Antibody side chains at a helical site on a Frankiaceae pyrophosphorylase

The target was a pyrophosphorylase from Frankiaceae, or possibly one domain of it. The site lay across its helices, where leucine, isoleucine and alanine side chains mixed with polar and charged ones. The binder was an antibody Fv. All structures came from modelling, and every effect on binding was predicted from them rather than measured.

Target sequence: MRTVTTPAAMQAAARMGQLLPGLQTTAMNLINHGNTLADPRNWEGPKAQIFRGQIWPEVQHALTDLHSNLTELARGITEINRRTAAAGS

Starting design: VH: QVQLQQSGPRLVRPSQTLSLTCAISGDFFSFLILVWSWIRQSPSRGLEWLGRTYYNSKWYDDYAVSVKSRITVNPDTSRNQFTLQLNSVTPEDTALYYCARGIGFDYRDLRFFDYWGQGTLVTVSS VL: QSALTQPASVSGSPGQSITISCTGTSSDIGGNNSVSWYQQHPDKAPKVLLYEVKYRPSGVSSRFSGSKSGNTASLTISGLQAEDQADYHCSSLDSSYRVVFGGGTKLTVL

The two are predicted to dock like this:
Amino acid sequence: MRTVTTPAAMQAAARMGQLLPGLQTTAMNLINHGNTLADPRNWEGPKAQIFRGQIWPEVQHALTDLHSNLTELARGITEINRRTAAAGS
Amino acid sequence: QVQLQQSGPRLVRPSQTLSLTCAISGDFFSFLILVWSWIRQSPSRGLEWLGRTYYNSKWYDDYAVSVKSRITVNPDTSRNQFTLQLNSVTPEDTALYYCARGIGFDYRDLRFFDYWGQGTLVTVSS
Amino acid sequence: QSALTQPASVSGSPGQSITISCTGTSSDIGGNNSVSWYQQHPDKAPKVLLYEVKYRPSGVSSRFSGSKSGNTASLTISGLQAEDQADYHCSSLDSSYRVVFGGGTKLTVL
């Protein structure tokens, strides 16, 4: 098996690396607000019960999967950037 | 991936302090609360959670009732590691000790432990 | 003595479904949905199969499913395969949010 890393691939990895911090911040904010809405001290009623009983748990599951997948993506981006930095030195 | 590498003695005498270190390395990306735990395993007791430390605006710790009077779990951010100290050990503390990372949305909403150390078999005997 | 009670062993033949129980109290299994299950092969660290009773993390086979009724949680493995032979551990949070584990169940694939 051979390895090919084109300039397009290096550019894509760099651009993806620039996006990850914003995505992290957005996810943390979403979690903070979702935790507030799921807290019955802040919001209670029939719609609140549906949110914390059905909607929010499914979102938390999706975020758990996203967290795992983005961790792998971040590792892959770091590897490509490391090769690019070594080549450029 | 994140790696947890354990170190520490494998033989400890009764009444002494068991000290283990878990070094954290590797690149990772996280938007969840990370919880750093020690868990031990023996044939007679199975898996037993001992305690945790985690950062959420400040450092918190929690310990299992069975060991609360003898245990300390400390983060060491400067060395990217965390430690276990278990005082006054007896042969009943003989076990395979794991460090583990847990993830959660709140410190009271632990999802699961996603990374584990390699395990350290600690024997307590004279 | 484990905080949660599991059968010491279960067995099944390839292709069958088996269920492993995990019984606690109203202070843990019955009091919250923070129930998880771990698979452990010999000489390996545990690996999560399910969390929050029934959710699978990415990469876990849909053959593993979970449920809870009262103080008892259940792990079901459908389409049993040779590689499913392992130890299985349940865990929950107690009323003070400390982690508790079951005693473990050895699954033998016949």

Numbering ran sequentially along each chain, not by an antibody scheme, and binder residues are marked VH or VL. At the start, CDR-H1 lay against target residues including Q24, H67 and A74, CDR-H3 reached N35 and Q60, and VL met E58, H61, T64 and D65. Each variant was made from, and compared with, the best design so far, called the baseline.

The affinity of the VH F31L + VH R111S + VL R56G variant was predicted to sink far below the baseline's. VH F31, in CDR-H1, had nestled among target Q24, A27, I31, L63, L66 and H67. VH R111 had hydrogen-bonded to target Q60, while VL R56 had only grazed target H61 and D65. The variant could not be placed reliably on the target, and the loss could not be assigned to one mutation.

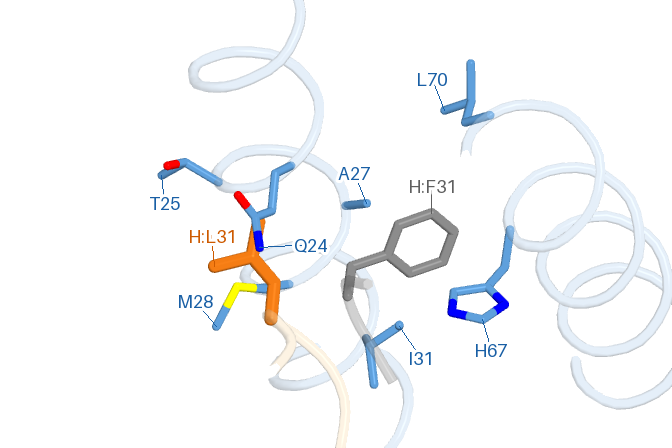
VH F31L overlaid on the baseline pose near target Q24, A27, I31 and H67, with the old side chain gray, the new one orange and target residues blue. The close-ups each come from a single predicted structure, whose polar contacts are dashed; the description keeps to bonds found in a majority of the models.

Versus the baseline, VH F31T alone bound far worse in the prediction, and no convincing complex emerged. Threonine is short, branched and polar, so it probably could not fill the largely hydrophobic space between the helices where the phenyl ring had sat.

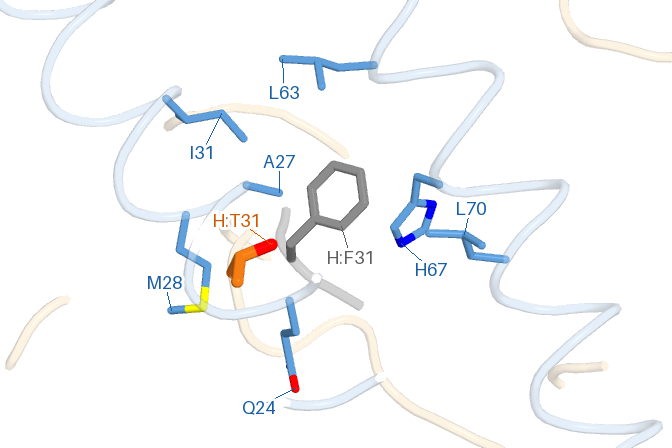
VH F31T overlaid on the baseline pose, near target A27, I31, L63 and H67.

For VH I103N, the expected binding was much weaker than the baseline's. This CDR-H3 isoleucine had only brushed target T64 and H67, yet the variant had no dependable binding pose. Such light contacts did not explain the loss; perhaps the nonpolar side chain had supported the loop's shape.

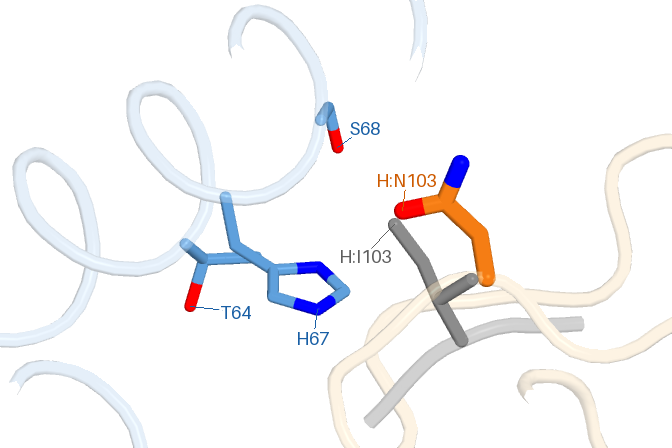
VH I103N beside target T64, H67 and S68.

VH F29V + VH S30M + VH F31I sharply weakened predicted affinity. VH F29 had rested against target L20, Q24, L70 and A74, its backbone hydrogen-bonded to T71. VH S30 had bonded to target H67 and, through its backbone, to Q24. The variant's placement was uncertain. Valine and isoleucine are hydrophobic but lack a ring's reach, and methionine lacks serine's hydroxyl, so any of the three could have contributed.

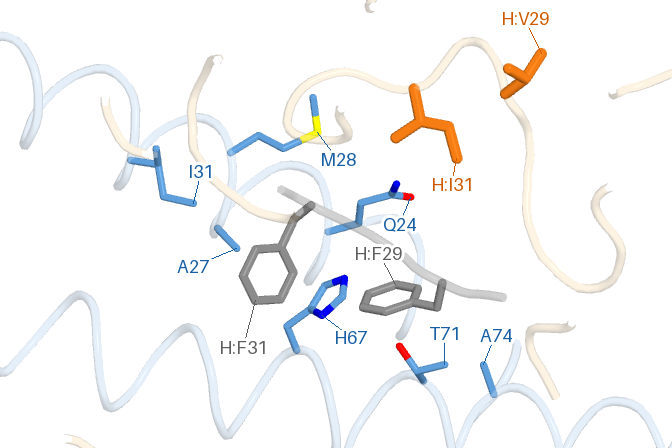
VH F31I and VH F29V overlaid on the baseline pose, near target Q24, I31, H67 and A74.

In the VH S30R + VH F31L + VL Y51N variant, the modelled interaction was greatly weakened, and no pose could be trusted. Besides altering the same stretch of CDR-H1, it removed a framework tyrosine that had hydrogen-bonded to target H61 and leaned on T64. Lost aromatic surface and crowding by arginine were both plausible causes.

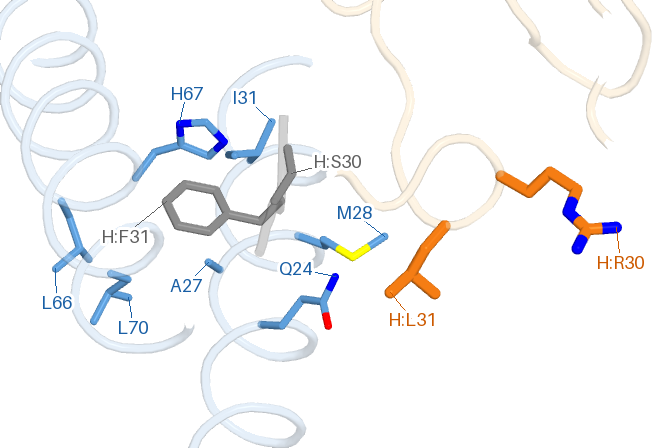
VH F31L and VH S30R overlaid on the baseline pose, near target Q24, I31, L66 and H67.

The affinity of VH F105T was estimated to be far lower than the baseline's. In CDR-H3, VH F105 had pressed against target I31, Q60 and L63, with a backbone hydrogen bond to N35. With threonine, no clear binding arrangement was found. Target I31 and L63 also touched VH F31, suggesting that the two rings jointly covered one hydrophobic patch.

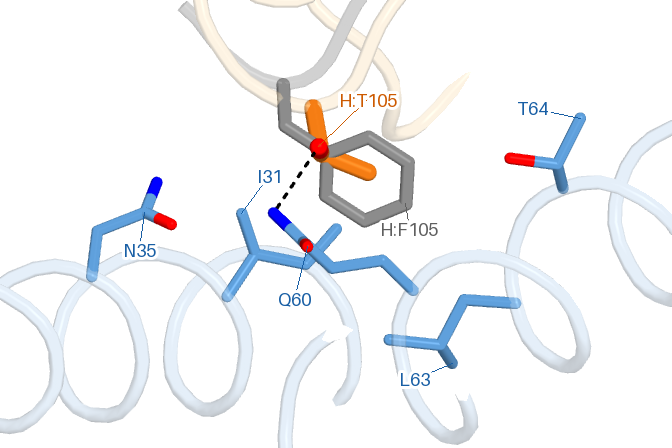
VH F105T with target I31, N35, Q60 and L63.

The predicted affinity of VH I103S + VH R111L + VL Y51L fell below the baseline's. Neither VH S103 nor VH L111 kept a consistent target contact, so the hydrogen bond to Q60 disappeared. VL L51 still touched target T64 but could not bond to H61. Nearby, VL Y55 lost its hold on target E58, while VL E52 came against H61. The loss of polar contacts probably contributed to the decline.

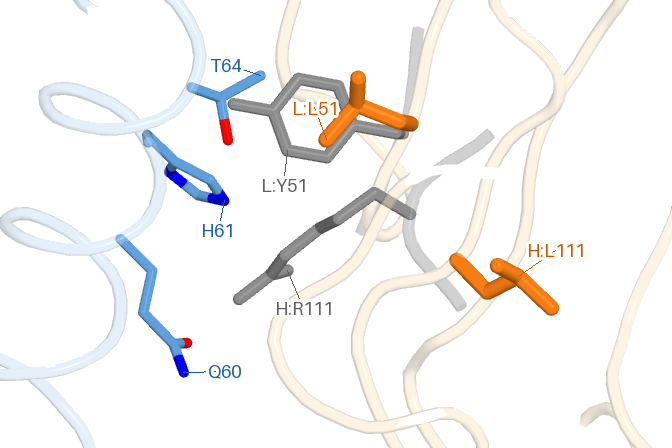
VL Y51L and VH R111L with target Q60, H61 and T64.

Compared with the baseline, VH F28V + VL P57R was predicted to bind better. VH position 28 made no lasting target contact before or after. In CDR-L2, the proline had merely skimmed target D65, whereas the longer arginine hydrogen-bonded to target S68. That bond was a plausible source of the gain, although neither mutation was tested alone. Both were carried into the new baseline.

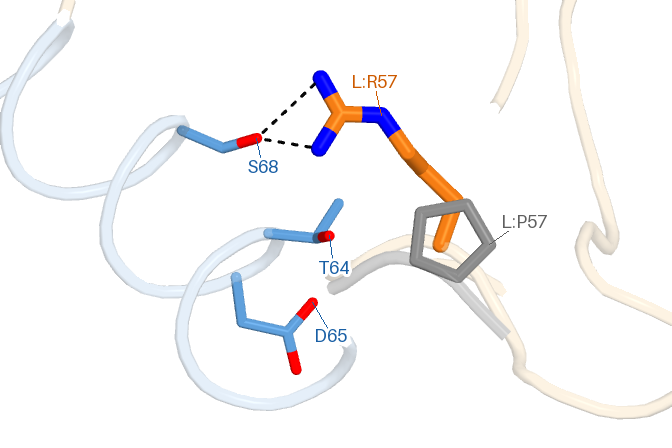
VL P57R with target T64, D65 and S68.

For VH F31Y + VH R101Y + VH F105N, binding was expected to be far weaker than the new baseline's, and the complex was poorly defined. VH Y31 added a hydroxyl to a ring that had sat in mostly nonpolar surroundings, and VH N105 replaced the neighbouring ring with a small amide. VH R101 had scarcely reached target H67. The separate effects remained unknown.

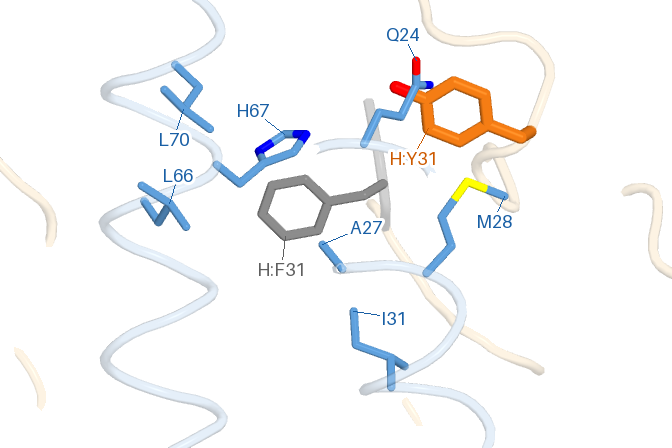
VH F31Y overlaid on the baseline pose, near target A27, I31, L66 and H67.

VH D27P + VL Y55D left predicted affinity about as it was. VH P27 settled against target A74 and R75, which the aspartate had hardly touched. VL D55 stayed against target H61 but lost the tyrosine's packing and hydrogen bond with E58, a poor partner for another negative charge. Gain and loss may have cancelled, and neither mutation was kept.

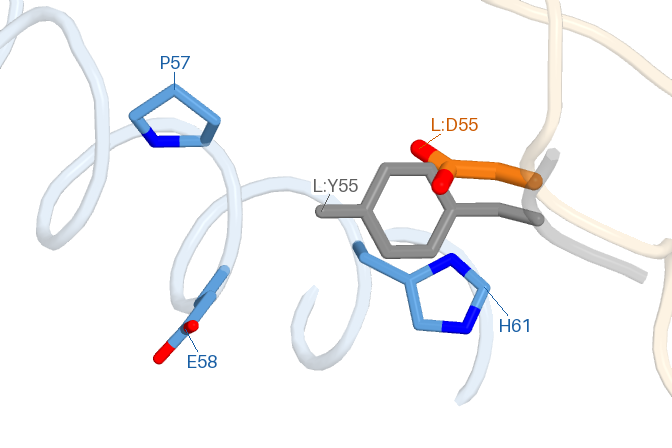
VL Y55D with target P57, E58 and H61.

In the VH F31L + VL R57P variant, the computed interaction was severely weakened, leaving no credible pose. Restoring proline removed the side chain that had bonded to target S68. Since the starting design had formed a modelled interface with that proline, the loss of the VH F31 ring from between the helices was the likelier main cause.

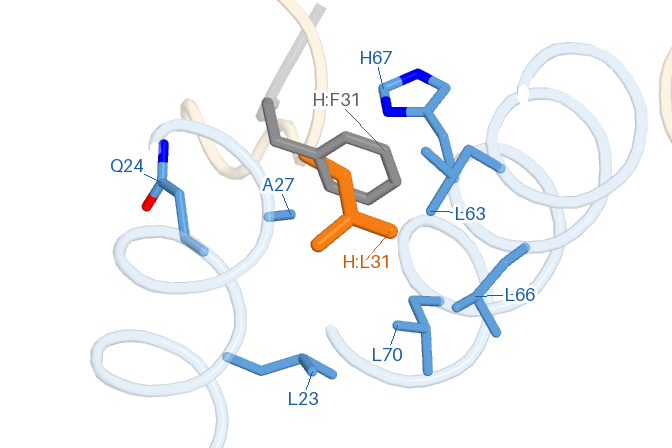
VH F31L with target Q24, A27, L63, L66 and H67.

The affinity of VH W36R was estimated to be higher than the baseline's. Neither tryptophan nor arginine made steady contact with the target here, but VH V28 now lay against target A74 and R75. The effect therefore seemed indirect, perhaps a shift in how CDR-H1 sat. This variant became the baseline.

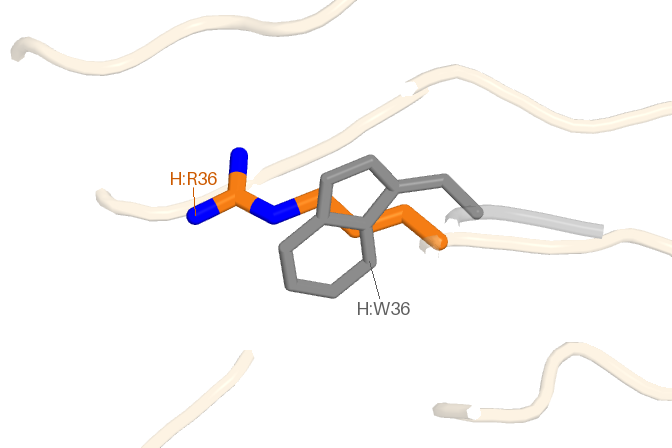
VH W36R, with no target residue close enough to be drawn.

The predicted affinity of VH V35I + VH D106E + VH D109R rose above the baseline's. VH position 35 remained without a stable target contact, VH E106 grazed target N35 as the aspartate had, and VH R109 gave up a faint contact with target Q60. Elsewhere, VH R111 gained a hydrogen bond to target T64. The mutated residues' own contacts did not explain the improvement, though the changed charge and bulk might have adjusted CDR-H3. All three joined the baseline.

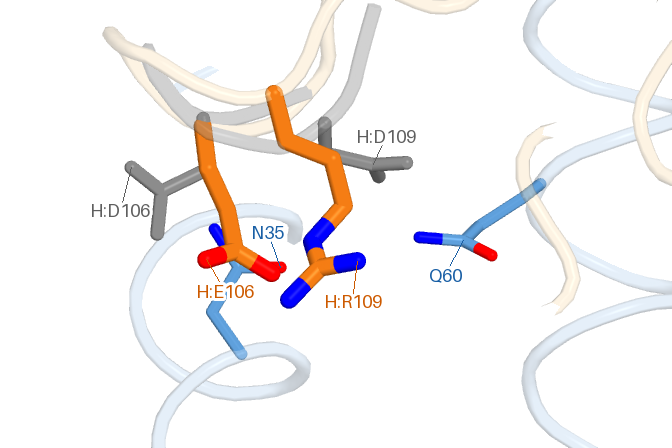
VH D106E and VH D109R with target N35 and Q60.

Versus that baseline, VL Y51W bound about equally well in the prediction. The larger ring spread over target Q60, H61 and T64 but lost the hydrogen bond to H61. VH L32 and VH F105 gained contact with target T64, while VH R111 stopped packing against Q60 and moved its hydrogen bond there from T64. Added packing apparently offset the losses, and the baseline kept tyrosine.

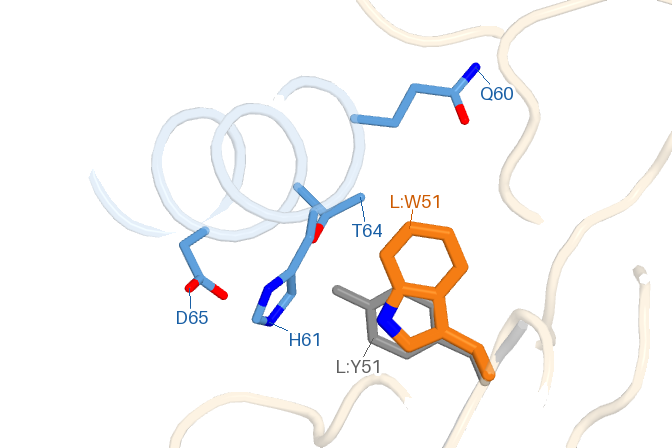
VL Y51W with target Q60, H61, T64 and D65.

For VH G26P + VH V28F + VH S30M, the expected binding was weaker than the baseline's. VH P26 made a backbone hydrogen bond to target R75, and VH F28 touched R75 and T78 instead of A74 and R75. VH M30 kept the backbone bond to target Q24 but merely rested on H67, to which serine had hydrogen-bonded. VH F31 lost its packing with target Q24, as did VH R111 with Q60. These losses may have outweighed the gains, which also included VH F29 reaching target L23 and a salt bridge from VL R57 to target D65. The baseline stood.

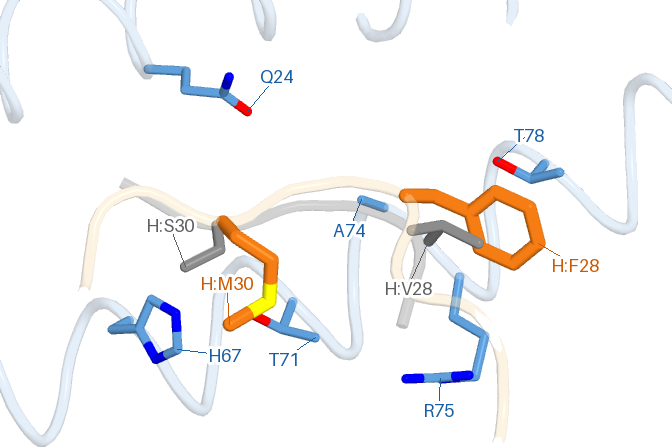
VH S30M and VH V28F with target Q24, H67, A74, R75 and T78.

VH S30E + VL Y51F + VL S58Y greatly reduced predicted affinity, and the Fv found no well-defined position. The hydroxyls that had bonded VH S30 to target H67 and VL Y51 to target H61 were both gone. A bulky ring also replaced VL S58, which had lightly touched target D65. Missing hydrogen bonds, crowding or both could have been responsible.

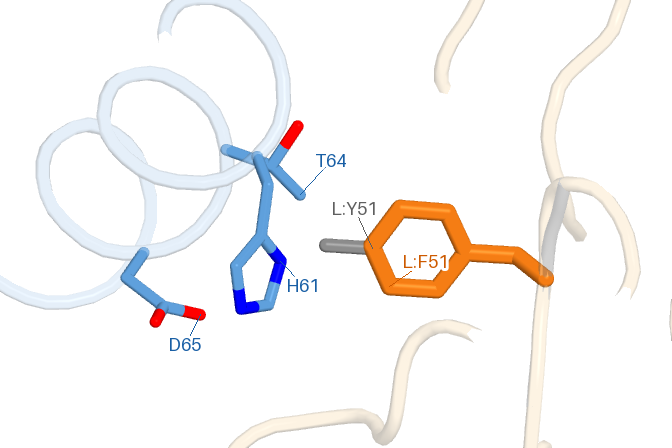
VL Y51F overlaid on the baseline pose, near target H61, T64 and D65.

In the VH F29S + VH F31M + VH F105L variant, the modelled interaction was drastically weakened, with no reliable pose to inspect. The replaced rings had covered the target from L20 and A74 across to I31 and L63. Serine offers little nonpolar surface, and methionine and leucine probably could not reproduce the broad, flat faces of phenylalanine.

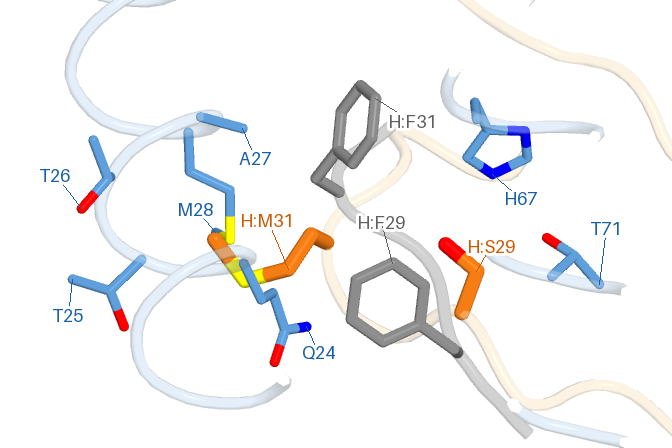
VH F31M and VH F29S overlaid on the baseline pose, near target Q24, A27, H67 and T71.

The best design overall carried VH F28V + VH V35I + VH W36R + VH D106E + VH D109R + VL P57R. It was predicted to bind far better than the start, with a confidently modelled interface.

Final design: VH: QVQLQQSGPRLVRPSQTLSLTCAISGDVFSFLILIRSWIRQSPSRGLEWLGRTYYNSKWYDDYAVSVKSRITVNPDTSRNQFTLQLNSVTPEDTALYYCARGIGFEYRRLRFFDYWGQGTLVTVSS VL: QSALTQPASVSGSPGQSITISCTGTSSDIGGNNSVSWYQQHPDKAPKVLLYEVKYRRSGVSSRFSGSKSGNTASLTISGLQAEDQADYHCSSLDSSYRVVFGGGTKLTVL

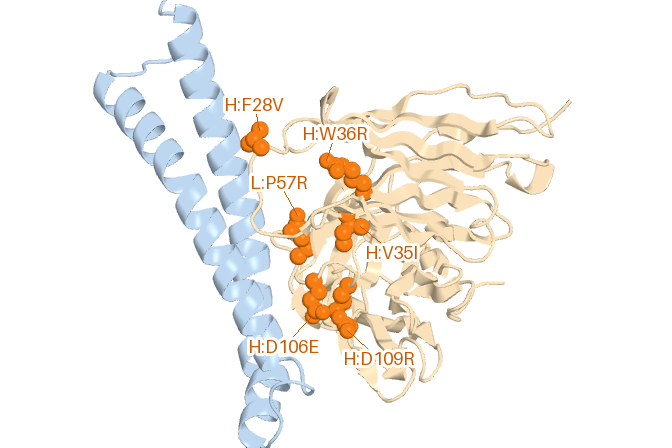
The whole final complex, with the target pale blue, the binder pale orange and side chains that differ from the start as orange spheres.

The predictions favored a binder that laid aromatic rings on this target's hydrophobic surface. The clearest cases were VH F31 and VH F105, around target I31 and L63, where threonine at either position caused a large predicted loss. VH F29 covered target L20, L70 and A74, but was changed only alongside other residues. Around these rings, the favored side chains made hydrogen bonds: a small hydroxyl at VH 30 for target H67, arginine at VH 111 for target Q60 or T64, and arginine at VL 57 for target S68. VL 51 accepted tyrosine or tryptophan against target H61 and T64, and the bond from VL Y55 to target E58 appeared dispensable in one combination.

The predictions also favored keeping the nonpolar VH I103 and placing arginine at VH 36, although neither did much at the interface directly. They argued against shrinking the central rings, making those positions or VH 103 polar, and combining mutations that stripped away the hydrogen bonds to target H61 and H67.